# Nanobody variants against a DUF1922 domain-containing protein

The target, a DUF1922 domain-containing protein from Methanomicrobiales, or possibly one domain of it: MFLVIRCGGCSHMMTAPDYRHHMLCPVCGVTTALEGTRVYVTCRERAVAENIAEQLVRIFARRHGKDLTEEELHMLRQRFAAWERQSGWF

The starting nanobody (VHH): DVQLVESGGGLVQPGGSLRLSCAASGFTLSDFDTGWFRQAPGKEREFIGAILWGVDDAFYAVSEWGRFTISRDNSKNTLYLQMNSLRPEDTAVYYCAAGPFDEKRSRYGLDYWGQGTLVTVSS

Structure prediction before any mutation:
Amino acid sequence: MFLVIRCGGCSHMMTAPDYRHHMLCPVCGVTTALEGTRVYVTCRERAVAENIAEQLVRIFARRHGKDLTEEELHMLRQRFAAWERQSGWF
Amino acid sequence: DVQLVESGGGLVQPGGSLRLSCAASGFTLSDFDTGWFRQAPGKEREFIGAILWGVDDAFYAVSEWGRFTISRDNSKNTLYLQMNSLRPEDTAVYYCAAGPFDEKRSRYGLDYWGQGTLVTVSS
């Protein structure tokens, strides 16, 4: 599985395999511990996770960097889980 | 008396552009998830993208990322799909859909569907 997360240093969206404990940000060089970090979605395919991360980058830019609220995050995860189950959509 | 009505379909050449409209009546689009789907002859219905309630931004299927743009005009209660760089493979009936998200009540989690508008991409 692949996690979609945000860098703790510069807020860059990135992806990580779920077996990692830390991820190095390719933009700012800060290492983010995966334990306790906010996971936006979990994907079966790396390419899907990278695409969703790219889409979130554009959403955050339109929101002037404002993160999703807990309600918004719940809604995102719920829709993504349902849409991933429809396998032909991603 | 909920209704979604798609329009703007037609014949377009490869590489062309087309904007589809989905006019909603009987409810306010901005209160729900709203999205676009398509179905080519003999194929399963395919998700294109949706604007999620609360987030107020569009998410797209991976295959459609970059060519299609979904927008909503709340003053007209209308959802749009801008399609660019059209290919023959984009030939399909295009549907808009909306509703409170509940996958237990419908296959795609959305209760309300329009009748569809046909887009044909052919030289």

The site is largely helical. The binder's CDR2 lies against target Gln55, Leu56, Ile59, Met75 and Leu76, while its framework residues Phe37 and Phe47 meet target Trp89, with Phe47 also reaching target Trp83. Binder Asp33 in CDR1 forms a salt bridge with target Arg79.

All structures and binding outcomes here are computed rather than measured, and may be mistaken. Numbering runs sequentially along each chain and follows no antibody scheme. Mutations are always in the binder, and each candidate is made from and compared with the working design, the best so far.

## 1. p.Val55Asp/p.Phe101Val

Val55 in CDR2 touches target Glu72, and Phe101 in CDR3 rests on target Arg79. What happens when they become aspartate and valine?

Result: Predicted binding is reduced, and the starting design stays. The candidate cannot be placed reliably on the target. Charge repulsion near target Glu72 or lost packing at binder position 101 could contribute.

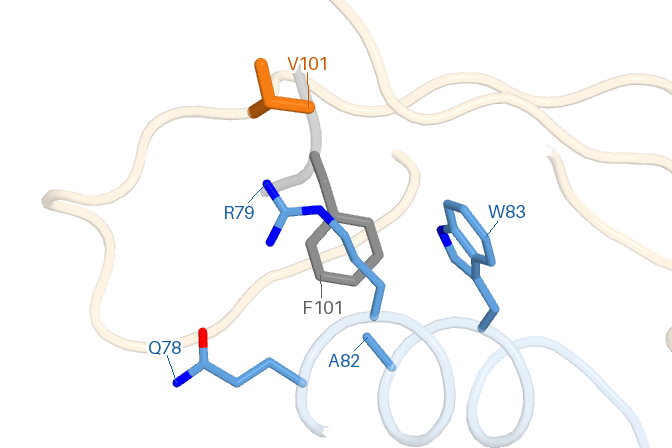
The p.Phe101Val site with target Gln78, Arg79, Ala82 and Trp83, showing the old side chain in gray, the new in orange and target residues in blue. The close-ups each come from a single predicted structure, whose polar contacts are dashed; the discussion ignores those that don't recur across predictions.

## 2. p.Phe101Glu/p.Tyr108Trp

Phe101 lies on target Arg79, while Tyr108, also in CDR3, only grazes target Trp83 and Trp89. How do an acid and a larger ring fare?

Result: The modelled interaction gets weaker, and neither mutation is kept. Glutamate can pair with arginine in principle, but no dependable structure shows whether it does here.

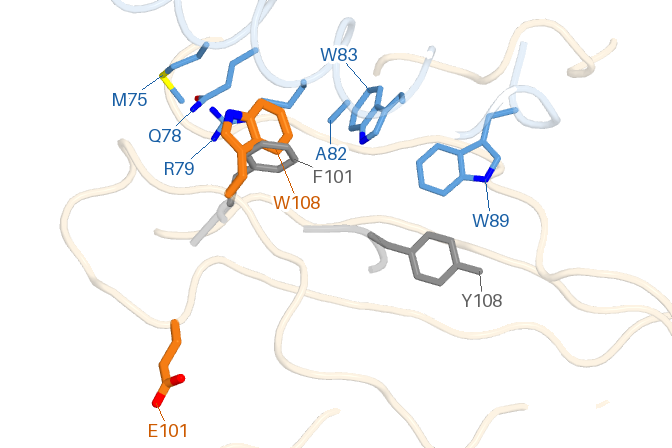
The p.Phe101Glu/p.Tyr108Trp candidate laid onto the earlier pose, near target Arg79, Trp83 and Trp89.

## 3. p.Trp53Val/p.Phe101Leu

Trp53 in CDR2 covers target Met75, and Phe101 meets target Arg79. What if both rings give way to smaller aliphatic groups?

Result: Predicted binding is weaker, so the pair is dropped. The binding geometry is uncertain, though both replacements offer less surface for packing.

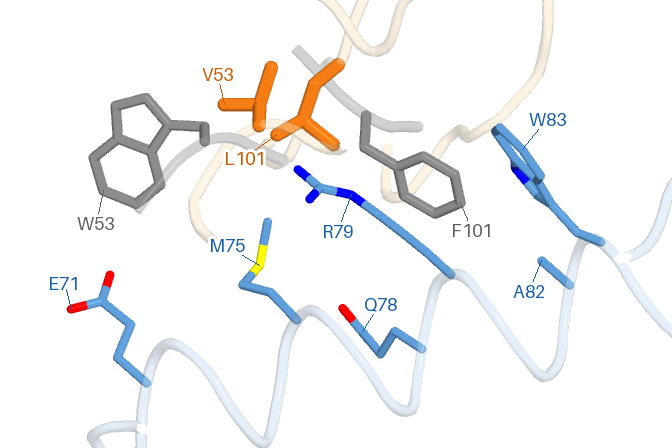
The p.Trp53Val/p.Phe101Leu sites with target Met75, Gln78 and Arg79.

## 4. p.Thr34Val/p.Phe101Leu

Thr34 in CDR1 has no consistent target contact, whereas Phe101 touches target Arg79. What comes of exchanging the threonine's hydroxyl for a methyl while putting leucine at 101?

Result: This candidate is inferior by the score and is set aside. It has no trustworthy placement, and the comparison cannot separate the two mutations.

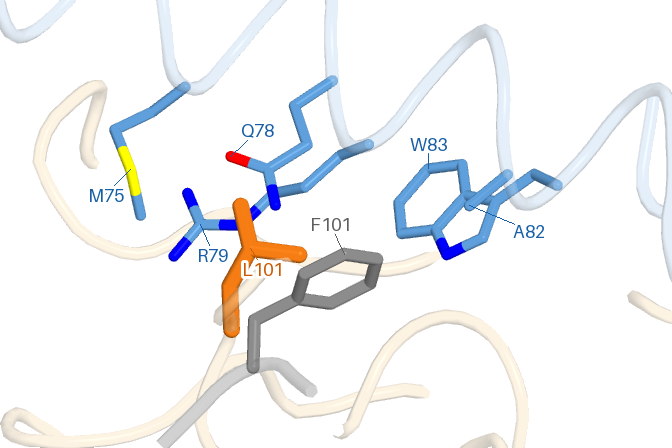
The p.Phe101Leu site among target Met75, Gln78, Arg79, Ala82 and Trp83.

## 5. p.Phe101Leu

What does leucine do by itself in place of the ring that meets target Arg79?

Result: Predicted binding is reduced, and Phe101 stays. The new contacts are uncertain, but this mutation alone is enough to cause a loss. In these surroundings, a flat ring may lie against arginine better than a branched chain does.

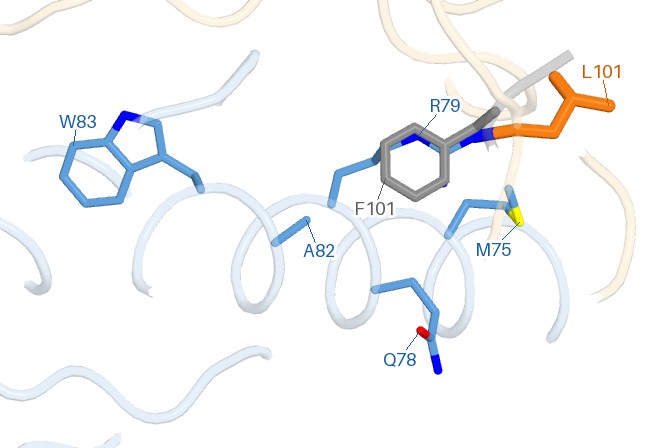
A view of p.Phe101Leu beside target Gln78, Arg79 and Ala82.

## 6. p.Gly54His/p.Tyr108Ile

Gly54 in CDR2 brushes target Glu72, and Tyr108 lightly touches target Trp83 and Trp89. How do histidine and isoleucine compare?

Result: The modelled interaction gets weaker, and both are discarded. No clear arrangement emerges. A side chain at 54 might restrict the loop, or the tyrosine might be missed.

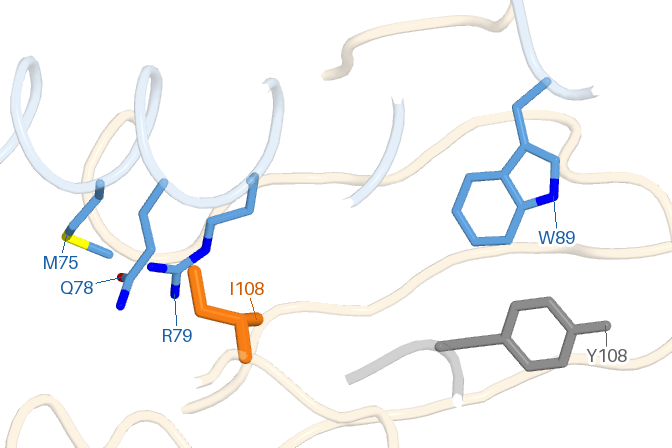
The p.Tyr108Ile site, with the candidate laid onto the earlier pose, near target Met75, Gln78, Arg79 and Trp89.

## 7. p.Gly99Phe

Gly99 in CDR3 makes no lasting contact with the target. What follows from giving it an aromatic side chain?

Result: Predicted binding is improved, and this becomes the working design. Phe99 settles against target Trp89. Binder Phe47 and Phe59 also reach target Phe90, and binder Tyr60 gains a backbone hydrogen bond to target Asn51, although binder Val55 leaves target Glu72. The added ring probably helps seat the binder against the target's aromatic loop.

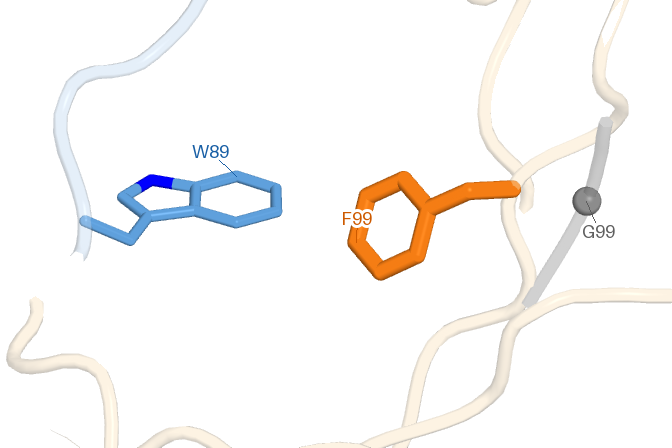
The p.Gly99Phe site and target Trp89, with the old binder laid onto the new pose.

## 8. p.Phe59Val/p.Arg107Tyr

Phe59 in CDR2 now nestles among target Ile52, Gln55, Leu56, Ile59, Leu76 and Phe90. Arg107 in CDR3 skims target Ala82, Arg85 and Gln86. What do valine and tyrosine do in their places?

Result: Predicted binding is much weaker, and the working design stands. No reliable complex is obtained. Valine may underfill the hydrophobic patch, though the mutation at 107 could share the blame.

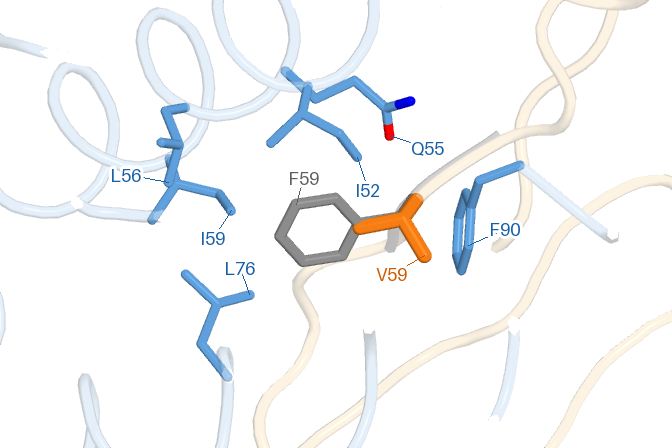
The p.Phe59Val site with target Ile52, Leu56, Ile59, Leu76 and Phe90.

## 9. p.Leu52Phe/p.Val55Phe

In CDR2, Leu52 touches target Trp83, while Val55 meets target Leu76 and makes a backbone hydrogen bond to target Arg63. What if both become phenylalanine?

Result: Predicted binding is essentially unchanged, and neither is carried forward. Phe52 reaches target Leu76, Arg79, Trp83 and Phe90, while Phe55 lies against target Leu68 and Glu72 without the hydrogen bond. A gain at one position may offset a loss at the other.

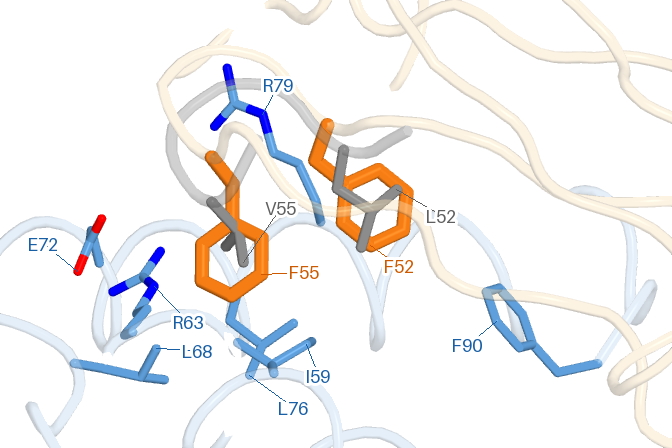
The p.Leu52Phe/p.Val55Phe sites with target Arg63, Leu68, Glu72, Leu76, Arg79 and Phe90.

## 10. p.Val55Asp/p.Phe99Leu

Val55 contacts target Arg63 and Leu76, and Phe99 rests on target Trp89. How does the interface respond to aspartate and leucine there?

Result: The candidate is far inferior by the score and is dropped. Its geometry is unresolved. Placing a charge beside a nonpolar leucine and removing an aromatic pairing are both plausible costs.

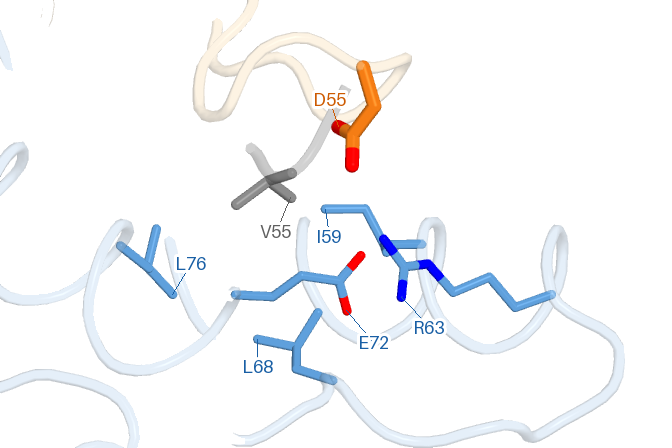
The p.Val55Asp site, with the candidate laid onto the earlier pose, near target Arg63, Glu72 and Leu76.

## 11. p.Trp53Gln

Trp53 lies over target Met75. What is the effect of a smaller, polar glutamine?

Result: Predicted binding stays about level, and the working design keeps tryptophan. Gln53 forms a hydrogen bond with target Arg79, while binder Val55 regains target Glu72 and loses its backbone bond to target Arg63. The polar contact may make up for the lost packing.

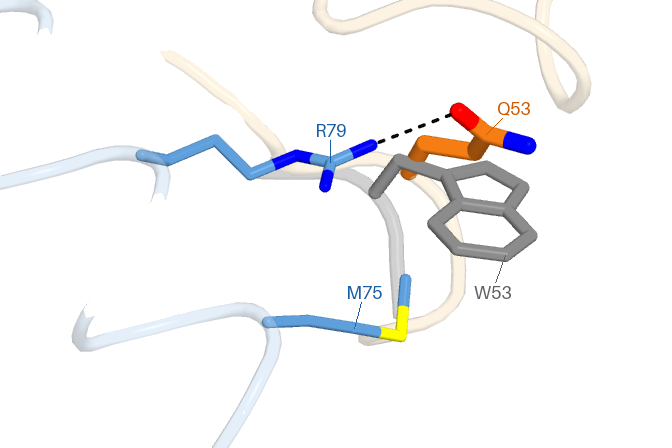
The p.Trp53Gln site beside target Met75 and Arg79.

## 12. p.Phe101Asp

In the working design, Phe101 spans target Gln78, Arg79 and Ala82. How does a short acidic side chain fare there?

Result: The modelled interaction gets much weaker, so the candidate is set aside. It cannot be positioned with confidence. In this background, any attraction to the arginine apparently fails to repay the loss of the ring.

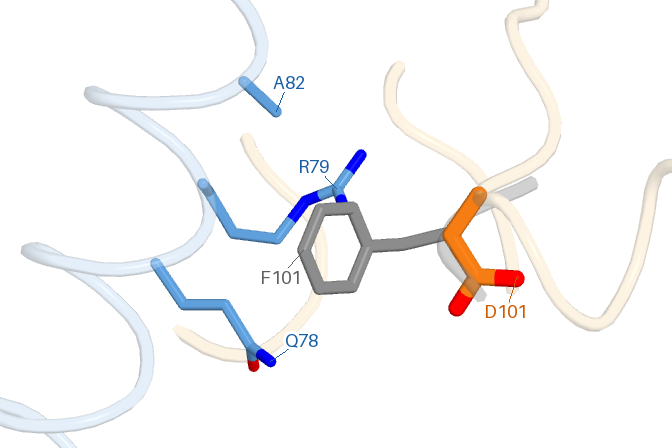
The p.Phe101Asp site with target Gln78, Arg79 and Ala82.

## 13. p.Phe101Leu

With Phe99 present, what happens when leucine replaces the ring lying on target Gln78, Arg79 and Ala82?

Result: Predicted binding is reduced, and the mutation is not kept. Of those partners, Leu101 retains only target Arg79. Binder Ser106 loses hydrogen bonds to target Gln78 and Arg85, and binder Tyr108 leaves target Ala82. This loosening of CDR3 seems to outweigh a new hydrogen bond from binder Asp33 to target Trp83.

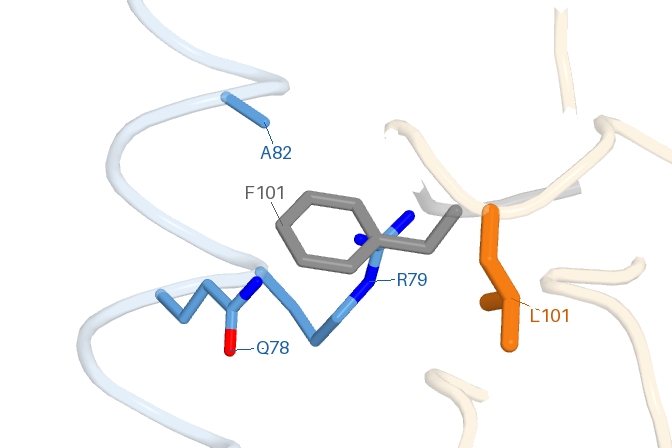
Target Gln78, Arg79 and Ala82 around p.Phe101Leu.

## 14. p.Asp56Ser/p.Phe99Leu

Asp56 in CDR2 has no regular partner on the target, while Phe99 meets target Trp89. What do serine and leucine bring?

Result: Predicted binding is greatly reduced, with no credible placement, and both are discarded. The two candidates carrying Leu99 both fall steeply, which suggests that the ring matters, although neither tests leucine alone.

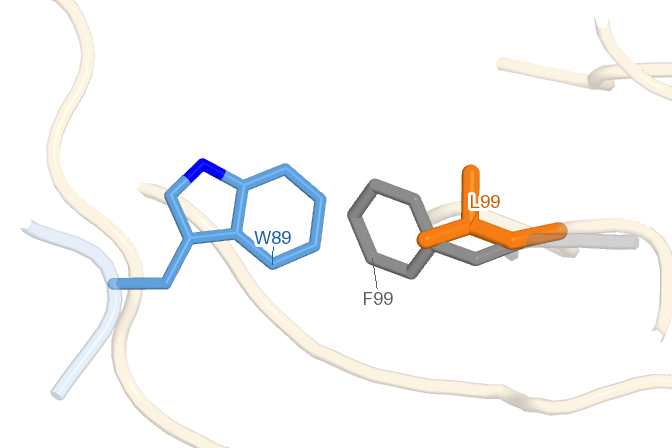
The p.Phe99Leu site next to target Trp89.

## 15. p.Phe59Tyr/p.Tyr108Gly

Phe59 occupies the patch around target Leu56, Leu76 and Phe90. Tyr108 now lies along target Arg79, Ala82, Trp83 and Gln86, with hydrogen bonds to the last two. What if the first gains a hydroxyl and the second loses its side chain?

Result: The modelled interaction gets far weaker, and the working design is retained. The new contacts are unknown. Burying a hydroxyl among nonpolar groups could be costly, as could stripping away the packing of Tyr108.

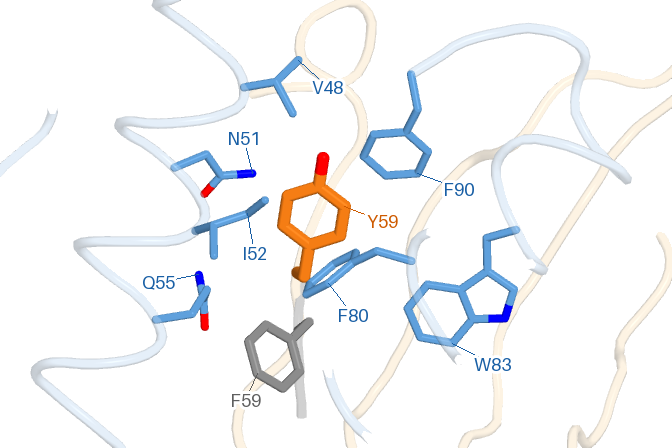
The p.Phe59Tyr site with target Ile52, Gln55, Phe80, Trp83 and Phe90.

## 16. p.Glu103Asp

Glu103 in CDR3 has only glancing contact with target Gln78 and Arg79. What does shortening it by one carbon do?

Result: Predicted binding is weaker, so glutamate stays. The candidate's placement is uncertain, and such light contacts do not explain the loss.

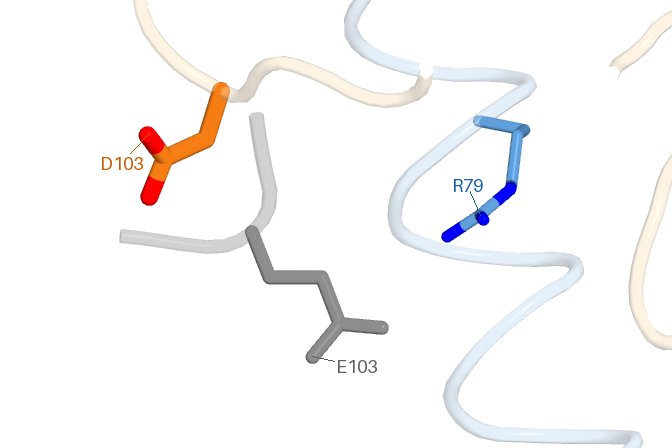
The p.Glu103Asp candidate laid onto the earlier pose, beside target Arg79.

## 17. p.Trp53Gln/p.Phe101Asp

Trp53 covers target Met75, and Phe101 covers target Gln78, Arg79 and Ala82. What happens when glutamine and aspartate arrive together?

Result: Predicted binding is stronger, and both enter the working design. Gln53 lies against target Met75 and Arg79, while Asp101 scarcely reaches that arginine. Target Trp83 gains a hydrogen bond from binder Asp33 and contact with binder Phe37. Binder Val55 trades its bond to target Arg63 for contact with target Glu72, and binder Phe59 and Ser106 lose target Gln55 and Gln78, respectively.

Alone, p.Trp53Gln is neutral and p.Phe101Asp strongly unfavorable, so the gain belongs to the combination. Removing both bulky rings may let the binder settle differently, but the contacts do not fully explain it.

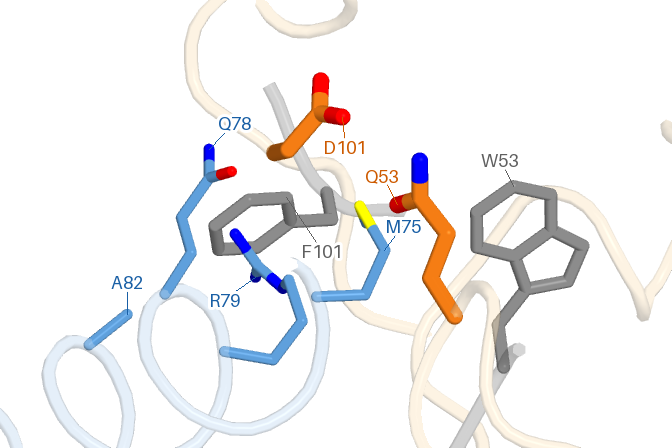
The p.Trp53Gln/p.Phe101Asp sites with target Met75, Gln78, Arg79 and Ala82.

## 18. p.Leu52Phe/p.Gln53Glu

Leu52 now touches target Arg79 and Trp83, and Gln53 touches target Met75 and Arg79. How do a ring and an acid perform at these neighboring positions?

Result: The candidate is superior by the score and becomes the working design. Phe52 keeps leucine's partners and adds target Leu76, Phe80 and Phe90, although binder Phe37 loses target Trp83. Glu53 keeps glutamine's contacts. Fuller hydrophobic packing and a negative charge near target Arg79 may both help, but neither mutation is tested alone.

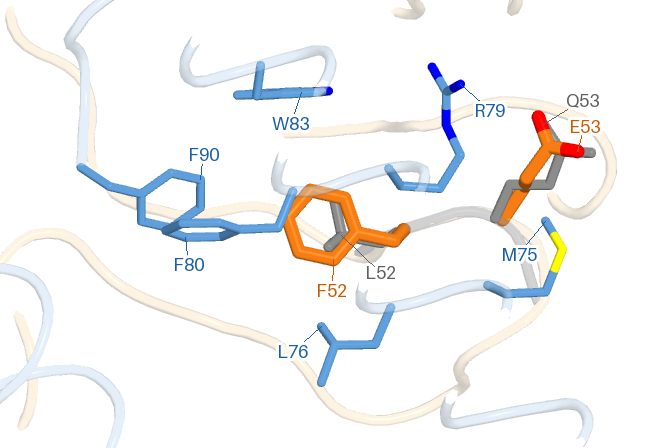
The p.Leu52Phe/p.Gln53Glu sites with target Met75, Leu76, Arg79, Phe80, Trp83 and Phe90.

## 19. p.Phe52Leu/p.Gly54Asp

Phe52 sits among target Leu76, Arg79, Phe80, Trp83 and Phe90, while Gly54 just brushes target Glu72 and Met75. What follows from restoring leucine and adding aspartate?

Result: Predicted binding is sharply reduced, and neither is kept. No dependable geometry emerges. Leucine probably gives up packing, while aspartate could strain the loop or repel target Glu72.

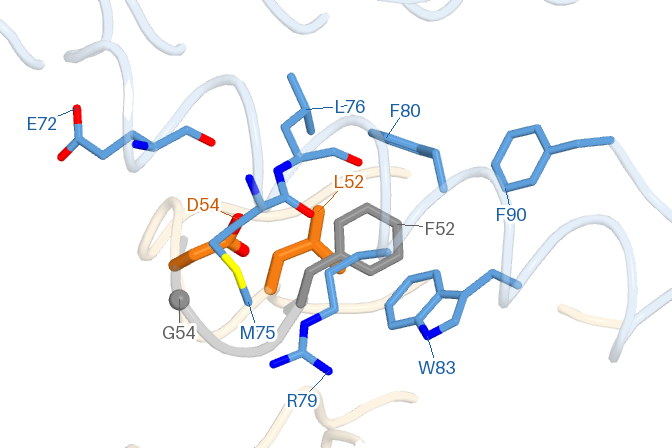
The p.Phe52Leu/p.Gly54Asp sites with target Glu72, Met75, Leu76, Phe80, Trp83 and Phe90.

## What does this target want from a binder?

The best design overall is candidate 18: DVQLVESGGGLVQPGGSLRLSCAASGFTLSDFDTGWFRQAPGKEREFIGAIFEGVDDAFYAVSEWGRFTISRDNSKNTLYLQMNSLRPEDTAVYYCAAFPDDEKRSRYGLDYWGQGTLVTVSS

It carries p.Leu52Phe/p.Trp53Glu/p.Gly99Phe/p.Phe101Asp. Its predicted binding is far stronger than that of the start, and its interface is modelled with confidence.

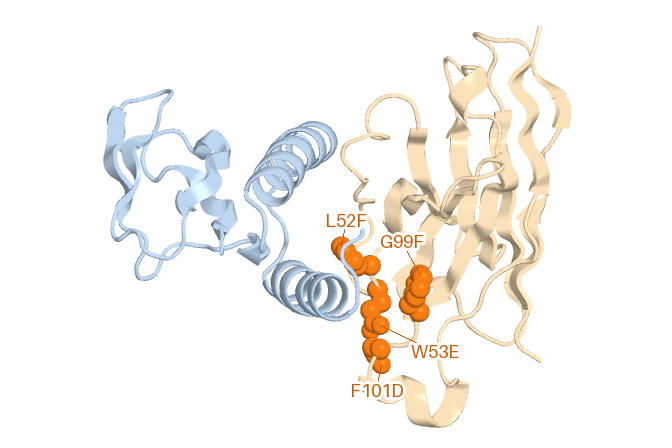
The final complex, with the target in pale blue, the binder in pale orange and side chains that differ from the start as orange spheres.

The predictions favor aromatic side chains against the target's hydrophobic surface. Binder Phe37, Phe47 and Phe99 gather around target Trp89, and Phe99 is the only one of these tested as a single mutation. Binder Phe52 fits among target Leu76, Phe80, Trp83 and Phe90, while binder Phe59 covers target Ile52, Leu56 and Ile59.

Around target Arg79, the favored design is acidic. Binder Asp33 makes the salt bridge, with binder Glu53 alongside and Asp101 at the fringe. In the binder's framework, Tyr60 and Trp65 supply hydrogen bonds to target Asn51, though no candidate tests them.

The predictions argue against replacing binder Phe101 while Trp53 remains, and against shortening binder Glu103. Paired mutations also suggest, less firmly, avoiding aspartate at binder positions 54 and 55, a smaller or more polar residue at 59, leucine at 99, and replacements for Tyr108. Binder positions 53 and 101 are best chosen together, since the predicted effect of one depends on the other.